Substitutions in a minibinder against an archaeal metallo-beta-lactamase domain protein

The binder covers a surface of β-strands and neighbouring loops near the two ends of the target chain, where exposed backbone lies among hydrophobic side chains and lysines. The target is a metallo-beta-lactamase domain-containing protein from a Candidatus Bathyarchaeota archaeon.

Target sequence, possibly one domain of the protein: MVKLKFMGGTHEVGRNAVLLDSGGANLLLDYGVKIGDKPKFPGHIRAKDVDGIIVSHAHLDHSGGVPQFYLREEKPTFATPVTIEVMRVLIRDMIKLSGYWLPFEYIEFESMLRHRKDLAYGEKVQLKNGGFSLLNAGQIPGSAMIDLKTVGKRILYT

Starting minibinder, 65 residues: QIVAYTIYVLTDPDDDDDDVIIENDNESVLDGPGKYEEIDGIRIRYYTETIDGKLYNVTRIEVLQ

Modelled complex:
């Protein structure tokens, strides 16, 4: 059994997040922010219940909420190296401009960086029930599709 | 309303036990076959496709913004 839970970004622009439950492994595919008068974040999940986070690209509507998972936890965040470098700029600037409203600080982003896993395109990551790799999405530098195989299913997040 | 991104789920047509559950934040939507379904900003289409000589059931999930 595979479950895909859409936690944001439906009928709205911003805060994109998909939770993949693959038989005891919980992966977040993006966890973005919606910028407005106050930033809004996707549906809540406890950081202890997430096994890993995969960021498809650096735009804040896909990446801007990821530091929330590093208040007390040390789970991996997977992304291409270019996505990580662009996130450094975008998330720093977001914290500088909107920090009063954010549920995290720069130190949580630094914790994410210490636990990140930089992936080349095509590099395979082993999971409990399968694996995944990042494929070149072709839109912006570093952007990726997520090609995931788990519990006899193949999932392509584009 | 536009399609912001798409998720494809490929399953083996010969596997009777392959359930795919699709939820939108607090609501279960689907766990079975259908041609086309839409809930609260998610559009789901079911079809078959041959990829590299192997037949798959495809669930295409379009996120609407």
């Amino acid at each position: 059994m595979v479950k895909l839970k859409f936690m944001g970004g439906t009928h709205e622009v911003g805060r994109n997040a998909v939770l993949l439950d693959s038989g005891g492994a919980n992966l977040l595919l993006d966890y973005g922010v919606k910028i407005g008068d106050k930033p809004k974040f996707p549906g809540h999940i406890r950081a202890k219940d997430v096994d890993g986070i995969i960021v498809s690209h650096a735009h804040l509507d896909h990446s801007g909420g990821v530091p929330q998972f590093y208040l007390r936890e040390e789970k991996p965040t997977f992304a291409t190296p270019v996505t990580i470098e662009v996130m450094r700029v975008l998330i720093r600037d977001m914290i500088k401009l909107s920090g009063y409203w954010l549920p995290f600080e720069y130190i949580e982003f630094e914790s994410m960086l210490r636990h990140r896993k930089d992936l080349a395109y095509g590099e395979k990551v082993q999971l409990k029930n399968g694996g995944f790799s990042l494929l070149n999405a072709g839109q912006i530098p570093g952007s990726a599709m997520i090609d995931l195989k788990t519990v006899g299913k193949r999932i392509l997040y584009t | 309303q536009i399609v912001a991104y798409t998720i494809y789920v490929l399953t083996d047509p010969d596997d009777d036990d392959d359930d795919v559950i699709i939820e939108n934040d607090n609501e279960s939507v689907l766990d079975g076959p259908g041609k086309y379904e839409e809930i609260d900003g998610i559009r789901i289409r079911y079809y078959t496709e041959t990829i590299d000589g192997k037949l798959y059931n495809v669930t295409r999930i379009e996120v609407l913004q």

Every structure here is computed, and every binding outcome is inferred from those models without measurement. Each variant is made from and compared with the reference, the best design so far.

1. Ile44→Val changes a binder strand residue with no steady target contact. Is the variant predicted to be less sticky toward the target? Prediction: No, stickier, and it becomes the reference. Val44 makes no steady contact either, and binder Val20 stops touching target Lys153, so the contacts do not explain the gain.

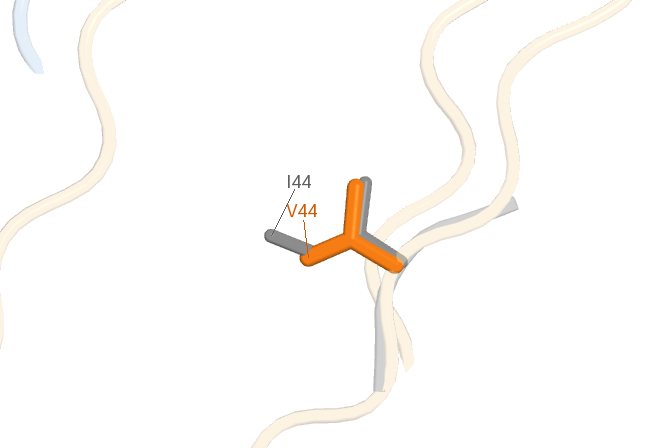
Ile44→Val, with the old side chain gray and the new one orange; target residues, blue in close-ups, are too distant to appear. These views use one predicted model apiece and draw its polar contacts as dashes; a bond that most other predictions lack is treated as absent in the text.

2. Glu23→Leu replaces a residue that lies against target Lys3 and Lys5, forms a salt bridge with Lys3, and pairs its backbone with Leu4 and Phe6. What is the expected net effect on binding? Prediction: A large loss. The binder cannot be placed reliably on the target. Losing the negative charge beside the lysines is a likely cause.

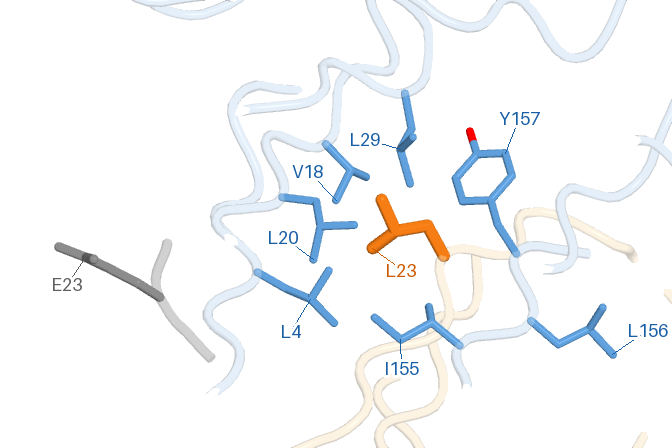
Glu23→Leu laid onto the reference pose, with target residues including Leu4, Val18 and Tyr157.

3. Ile61→Leu/Gln65→His alters the binder's last strand. Ile61 touches target Phe6, while Gln65 rests on target Glu12 and Val13 and hydrogen-bonds to Asn16 and the backbones of Gly9 and Glu12. Is the modelled binder stronger or weaker? Prediction: Much weaker. Leu61 still meets Phe6, and binder Asp40 gains a bond to target His11, but His65 lacks the Gly9 and Asn16 bonds and binder Asp25 leaves target Met7. The lost bonds may matter, though neither substitution is isolated.

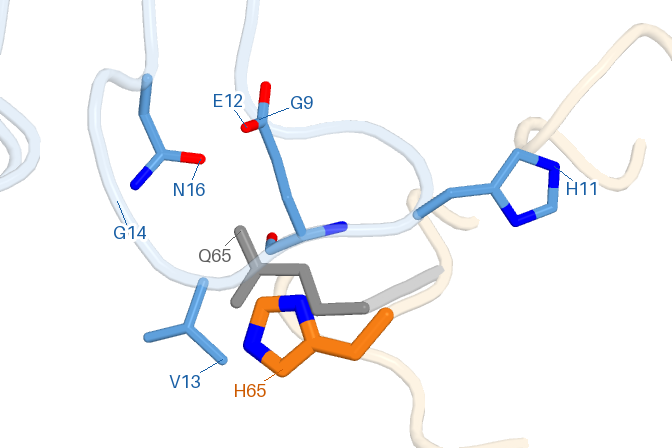
Gln65→His, with target residues including Gly9, Glu12, Val13 and Asn16.

4. Asp19→Tyr/Asp40→Thr changes two loop residues. Asp19 pairs its backbone with target Val2, and Asp40 only grazes target Thr10 and His11. Is the binder expected to lose its grip? Prediction: Yes, it holds far less well. No dependable bound arrangement emerges, so contacts cannot show which substitution is responsible.

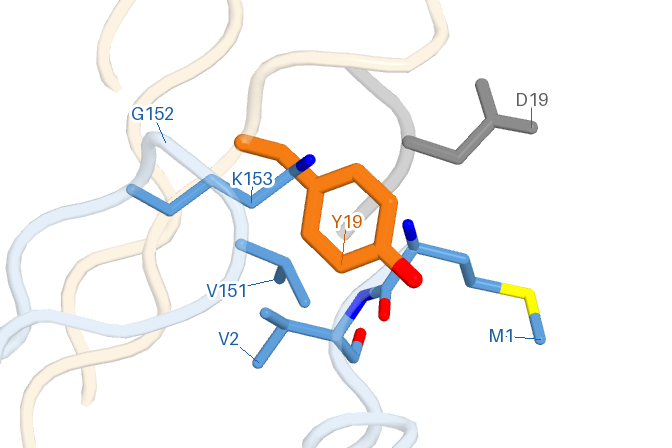
Asp19→Tyr laid onto the reference pose, with target residues including Met1, Val2 and Lys153.

5. Asp19→Phe alone changes that backbone partner of target Val2. What is the net effect on computed binding? Prediction: A large loss, with the binder's position uncertain. Both aromatic replacements accompany poor results, suggesting that this loop prefers a small or acidic residue here.

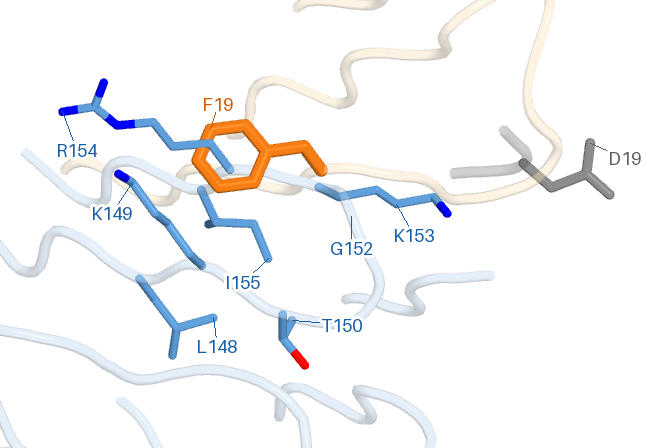
Asp19→Phe laid onto the reference pose, with target residues including Gly152, Lys153 and Arg154.

6. Leu10→Tyr alters a first-strand residue whose backbone pairs with target Arg154. Is a stronger or weaker binder expected? Prediction: A much weaker one. The pairing survives, and binder Tyr5 and Asn24 add contacts, but binder Gly41 and Leu64 lose their hydrogen bonds to target His11. The larger side chain may shift how the binder sits.

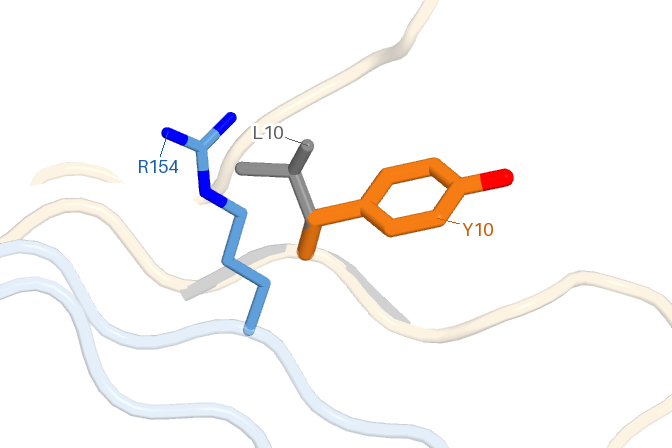
Leu10→Tyr beside target Arg154.

7. Val9→Tyr enlarges a first-strand side chain that rests on target Ile155. Does the modelled binder become less sticky? Prediction: Yes, less sticky. Tyr9 reaches target Val2 and Lys153 as well as Ile155, but binder Asp17 and Asp19 lose hydrogen bonds to target Met1 and Val2. The ring may crowd the loop away from the start of the target chain.

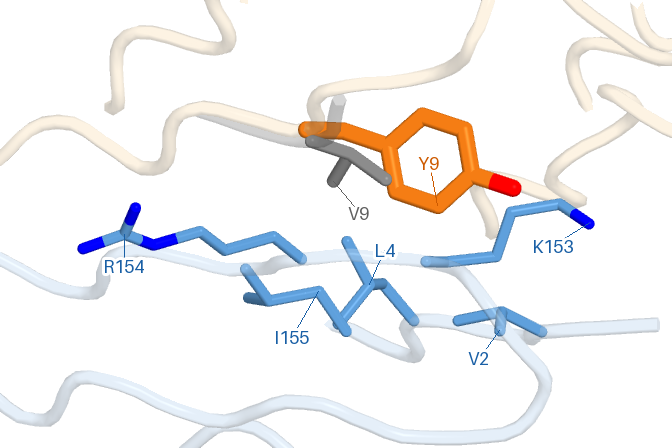
Val9→Tyr, with target residues including Val2, Lys153 and Ile155.

8. Glu23→Gln puts an amide in place of the second-strand acid that bridges to target Lys3 and touches Lys5. What is the predicted net change in binding? Prediction: A large loss, and no trustworthy placement. Glutamine keeps roughly the size and polarity of glutamate yet fares like leucine, which points to the charge.

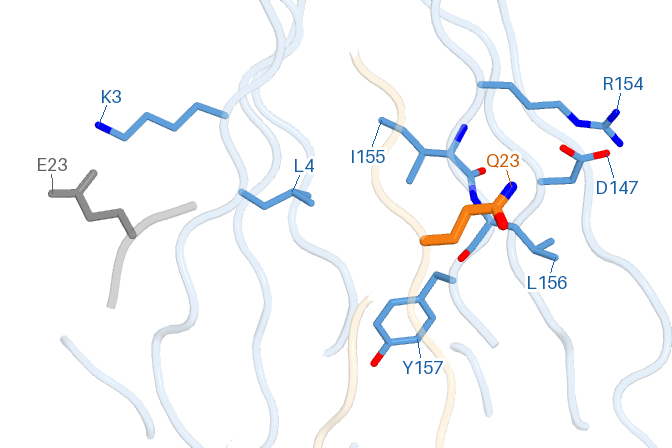
Glu23→Gln laid onto the reference pose, with target residues including Lys3, Leu4 and Ile155.

9. Tyr5→His changes a first-strand ring lying against target Asn16, Val18 and Tyr157. Is the computed binding stronger or weaker? Prediction: Neither; it is about equivalent, and the reference keeps Tyr5. His5 retains only the Tyr157 contact. Elsewhere, binder Asp12 pairs with the backbone of target Gly152 and binder Val20 meets target Lys153, perhaps compensating.

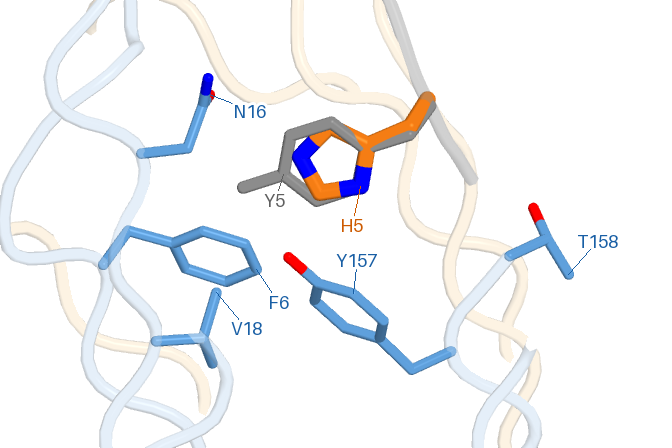
Tyr5→His, with target residues including Asn16, Val18 and Tyr157.

10. Leu10→Phe/Leu64→Asn replaces strand residues whose backbones pair with target Arg154 and His11, respectively. Is the variant expected to cling less tightly? Prediction: Yes, less tightly. Both pairings persist, Phe10 now leans on Arg154, and binder Asp40 settles against His11. These contacts do not explain the decline, which could come from either substitution.

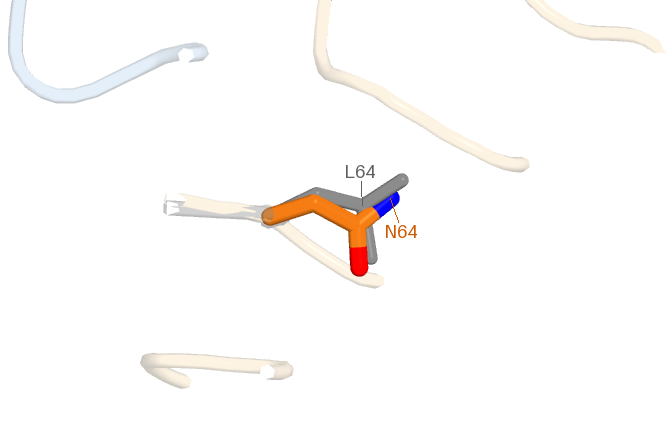
Leu64→Asn, with no target residue near enough to be drawn.

11. Asp18→Leu changes a loop residue that only brushes target Lys153. What happens overall to predicted binding? Prediction: A large loss. The model finds no convincing placement for the binder. Since the original contact is so faint, leucine may act by changing the loop's preferred shape.

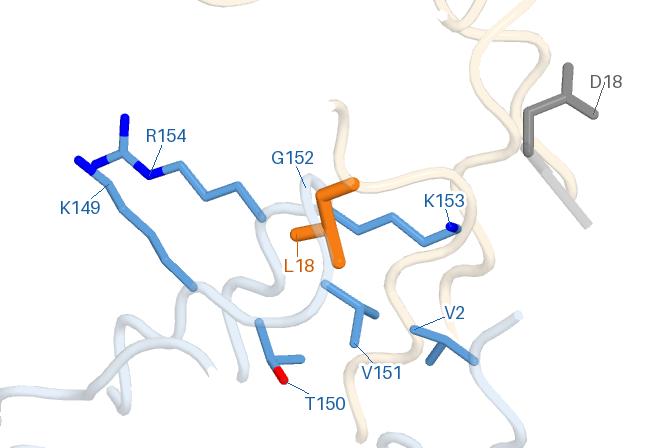
Asp18→Leu laid onto the reference pose, with target residues including Val2, Gly152 and Lys153.

12. Thr6→His/Ile21→Pro alters the first two strands. Thr6 bonds through its backbone to target Thr158, while Ile21 touches target Met1 and Lys3 and pairs with Val2 and Leu4. Is the modelled binder stronger or weaker? Prediction: Weaker. His6 keeps its bonds, but Pro21 loses the Val2 pairing, and binder Asp17 and Asp19 lose their bonds to Met1 and Val2. Proline's lack of a backbone NH is a plausible cause, although it is not tested alone.

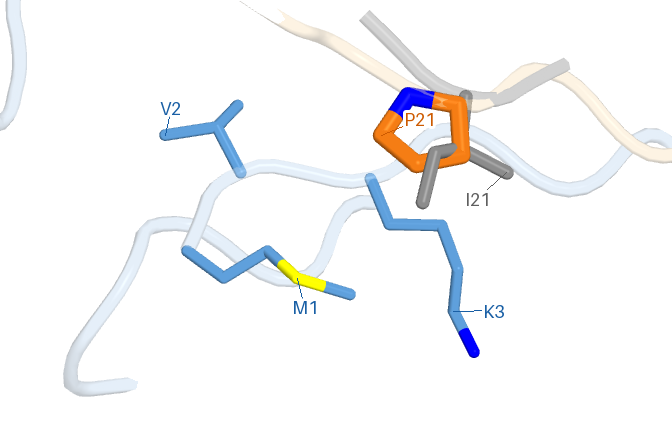
Ile21→Pro, with target Met1, Val2 and Lys3.

13. Ile42→Gln/Leu64→Arg changes two strand residues. Ile42 sits against target Phe6 and Thr10, and Leu64 pairs with the backbone of target His11. Does predicted stickiness fall? Prediction: Yes, sharply. The same contacts remain, so they do not explain it. A polar amide may suit Phe6 poorly, but Arg64 could also contribute.

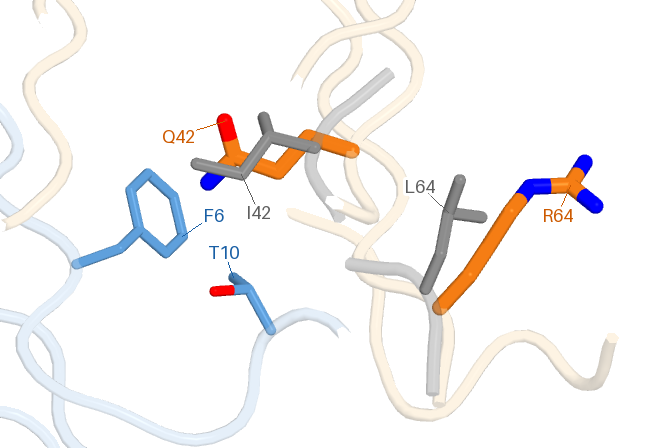
Ile42→Gln/Leu64→Arg, with target Phe6 and Thr10.

14. Thr11→Ile changes the end of the first strand, where threonine touches target Lys153. What is the expected net effect on binding? Prediction: A large loss, with no reliable bound structure to inspect. Threonine's smaller size or its hydroxyl may suit the entrance to the acidic loop that follows.

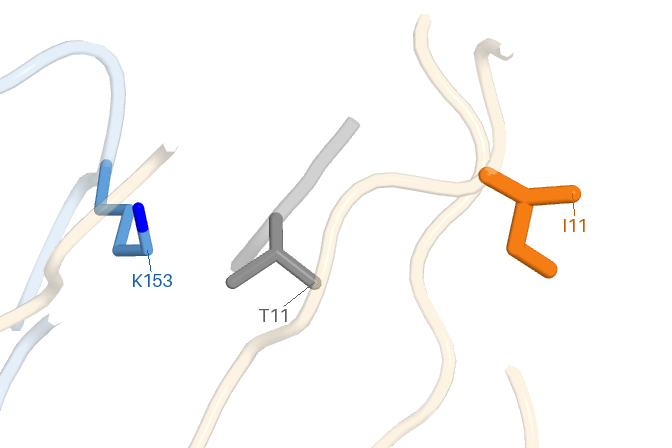
Thr11→Ile laid onto the reference pose, with target Lys153.

15. Asp25→Gly removes a loop side chain at a position that contacts target Met7. Is a stronger or weaker binder predicted? Prediction: A much weaker one, whose position on the target is unresolved. Glycine may loosen the backbone just beyond the second strand, and the lost charge could also matter.

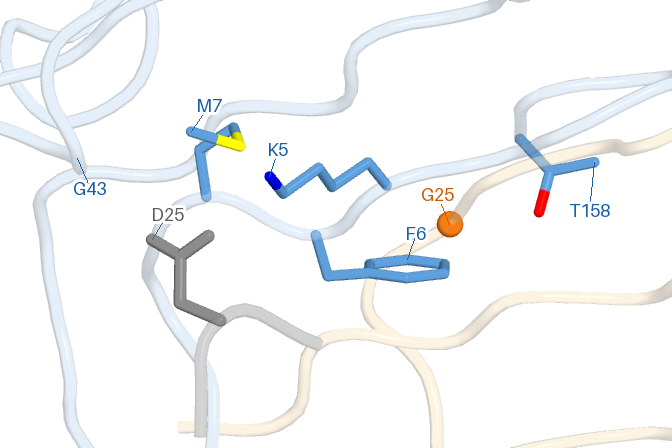
Asp25→Gly laid onto the reference pose, with target residues including Lys5, Phe6 and Met7.

16. Ile61→Trp enlarges a last-strand side chain touching target Phe6. Does the modelled binder stick less well? Prediction: Yes, far less well. Trp61 still meets Phe6, and binder Tyr5 gains contacts with target Phe6, Gly8 and Ala17, while binder Asp17 loses its bond to target Met1. The bulky ring may distort the fit despite these added contacts.

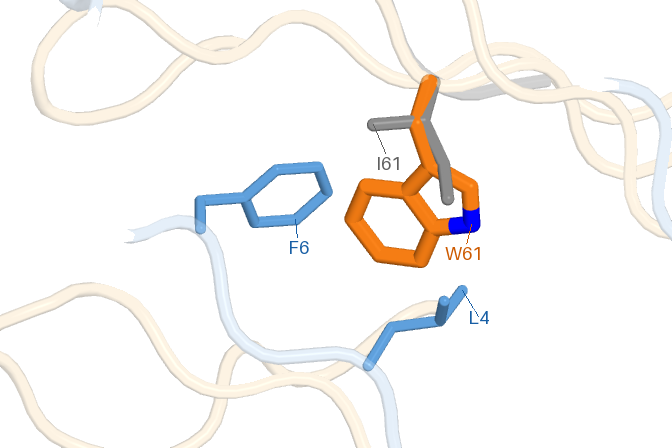
Ile61→Trp, with target Leu4 and Phe6.

17. Leu10→Val/Asp18→Pro changes the backbone partner of target Arg154 and the loop residue that skims target Lys153. What is the net effect on computed binding? Prediction: A gain, and this variant becomes the reference. Val10 keeps the pairing, and the Pro18 backbone hydrogen-bonds to Lys153. Binder Asp12 pairs with target Gly152, which binder Asp15 also touches. Valine favors strands and proline restricts loops, so either or both may steady this region.

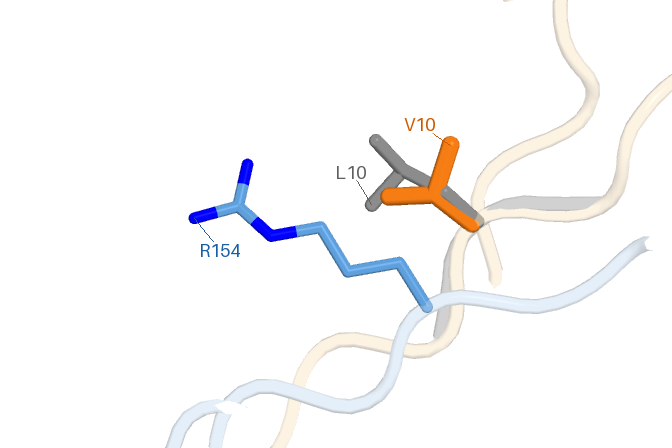
Leu10→Val beside target Arg154.

18. Glu23→Gln is now made in the new reference, where glutamate still touches target Lys5 and forms its salt bridge with Lys3. Is the expected binding stronger or weaker? Prediction: Much weaker, again without a credible placement. The charge appears to matter in this background too.

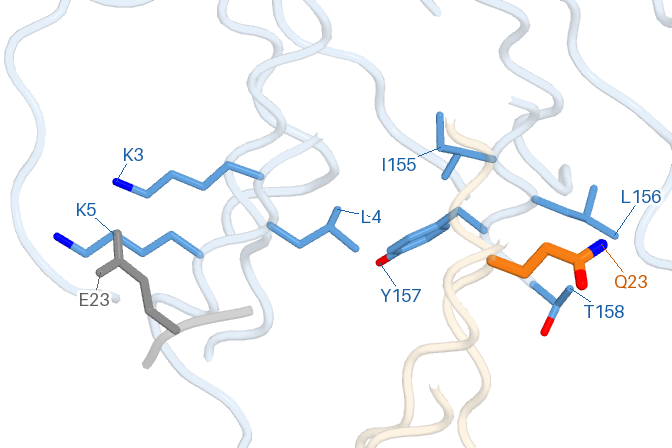
Glu23→Gln laid onto the reference pose, with target residues including Lys3, Leu4 and Lys5.

19. Ile21→Leu/Leu64→Tyr changes two strand residues. Ile21 lies against target Met1 and Lys3 and pairs with Val2 and Leu4, while Leu64 pairs with target His11. Is the variant predicted to be less sticky? Prediction: Yes, far less, and its binding position is uncertain. Losing a strand-favoring isoleucine may hurt, but its effect cannot be separated from that of Tyr64.

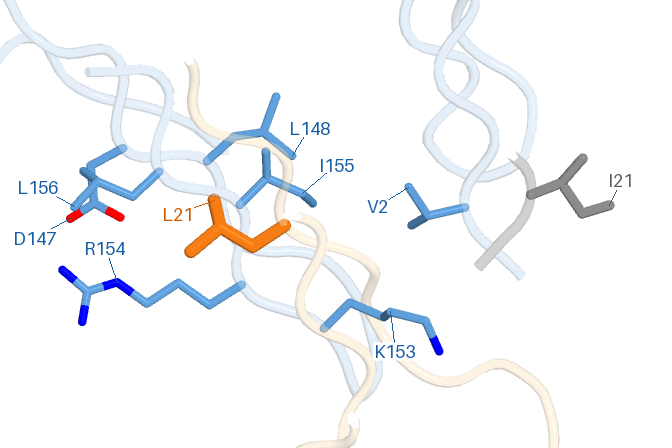
Ile21→Leu laid onto the reference pose, with target residues including Val2, Lys153 and Ile155.

The best design is variant 17, which carries Leu10→Val/Asp18→Pro/Ile44→Val. It is predicted to bind far better than the starting design, and its interface is modelled with confidence.

Final sequence: QIVAYTIYVVTDPDDDDPDVIIENDNESVLDGPGKYEEIDGIRVRYYTETIDGKLYNVTRIEVLQ

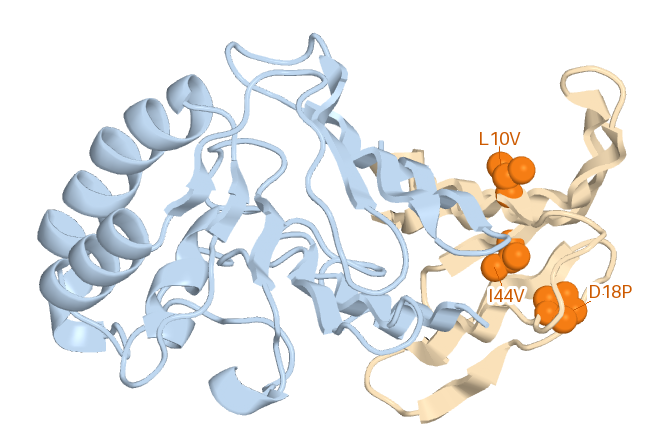
The final complex, with the target pale blue, the binder pale orange and the side chains that differ from the start as orange spheres.

The predictions favor a binder that pairs backbone with both ends of the target chain. Binder Thr6, Tyr8, Val10 and Asp12 run along target Thr158, Leu156, Arg154 and Gly152, while binder Asp19, Ile21, Glu23 and Asp25 follow target Val2, Leu4 and Phe6. Aliphatic side chains at binder positions 7, 22, 42, 61 and 63 surround target Phe6, and binder Leu64 and Gln65 hydrogen-bond to the target loop around His11.

The clearest side-chain preference is for an acid at binder position 23, beside target Lys3 and Lys5. The models also favor keeping the binder's Val9, Thr11, Asp19, Asp25 and Ile61, adding Val10 together with Pro18, and using Val44 away from the interface. Position 5 tolerates histidine.

The predictions argue against a neutral residue at binder position 23, aromatic rings at 9, 10, 19 or 61, isoleucine at 11, leucine at 18 and glycine at 25. Proline at 21, glutamine at 42, histidine at 65 and replacements of Leu64 are suspect, though seen only in paired substitutions. Added contacts are no guarantee of better predicted binding, especially when existing hydrogen bonds are lost.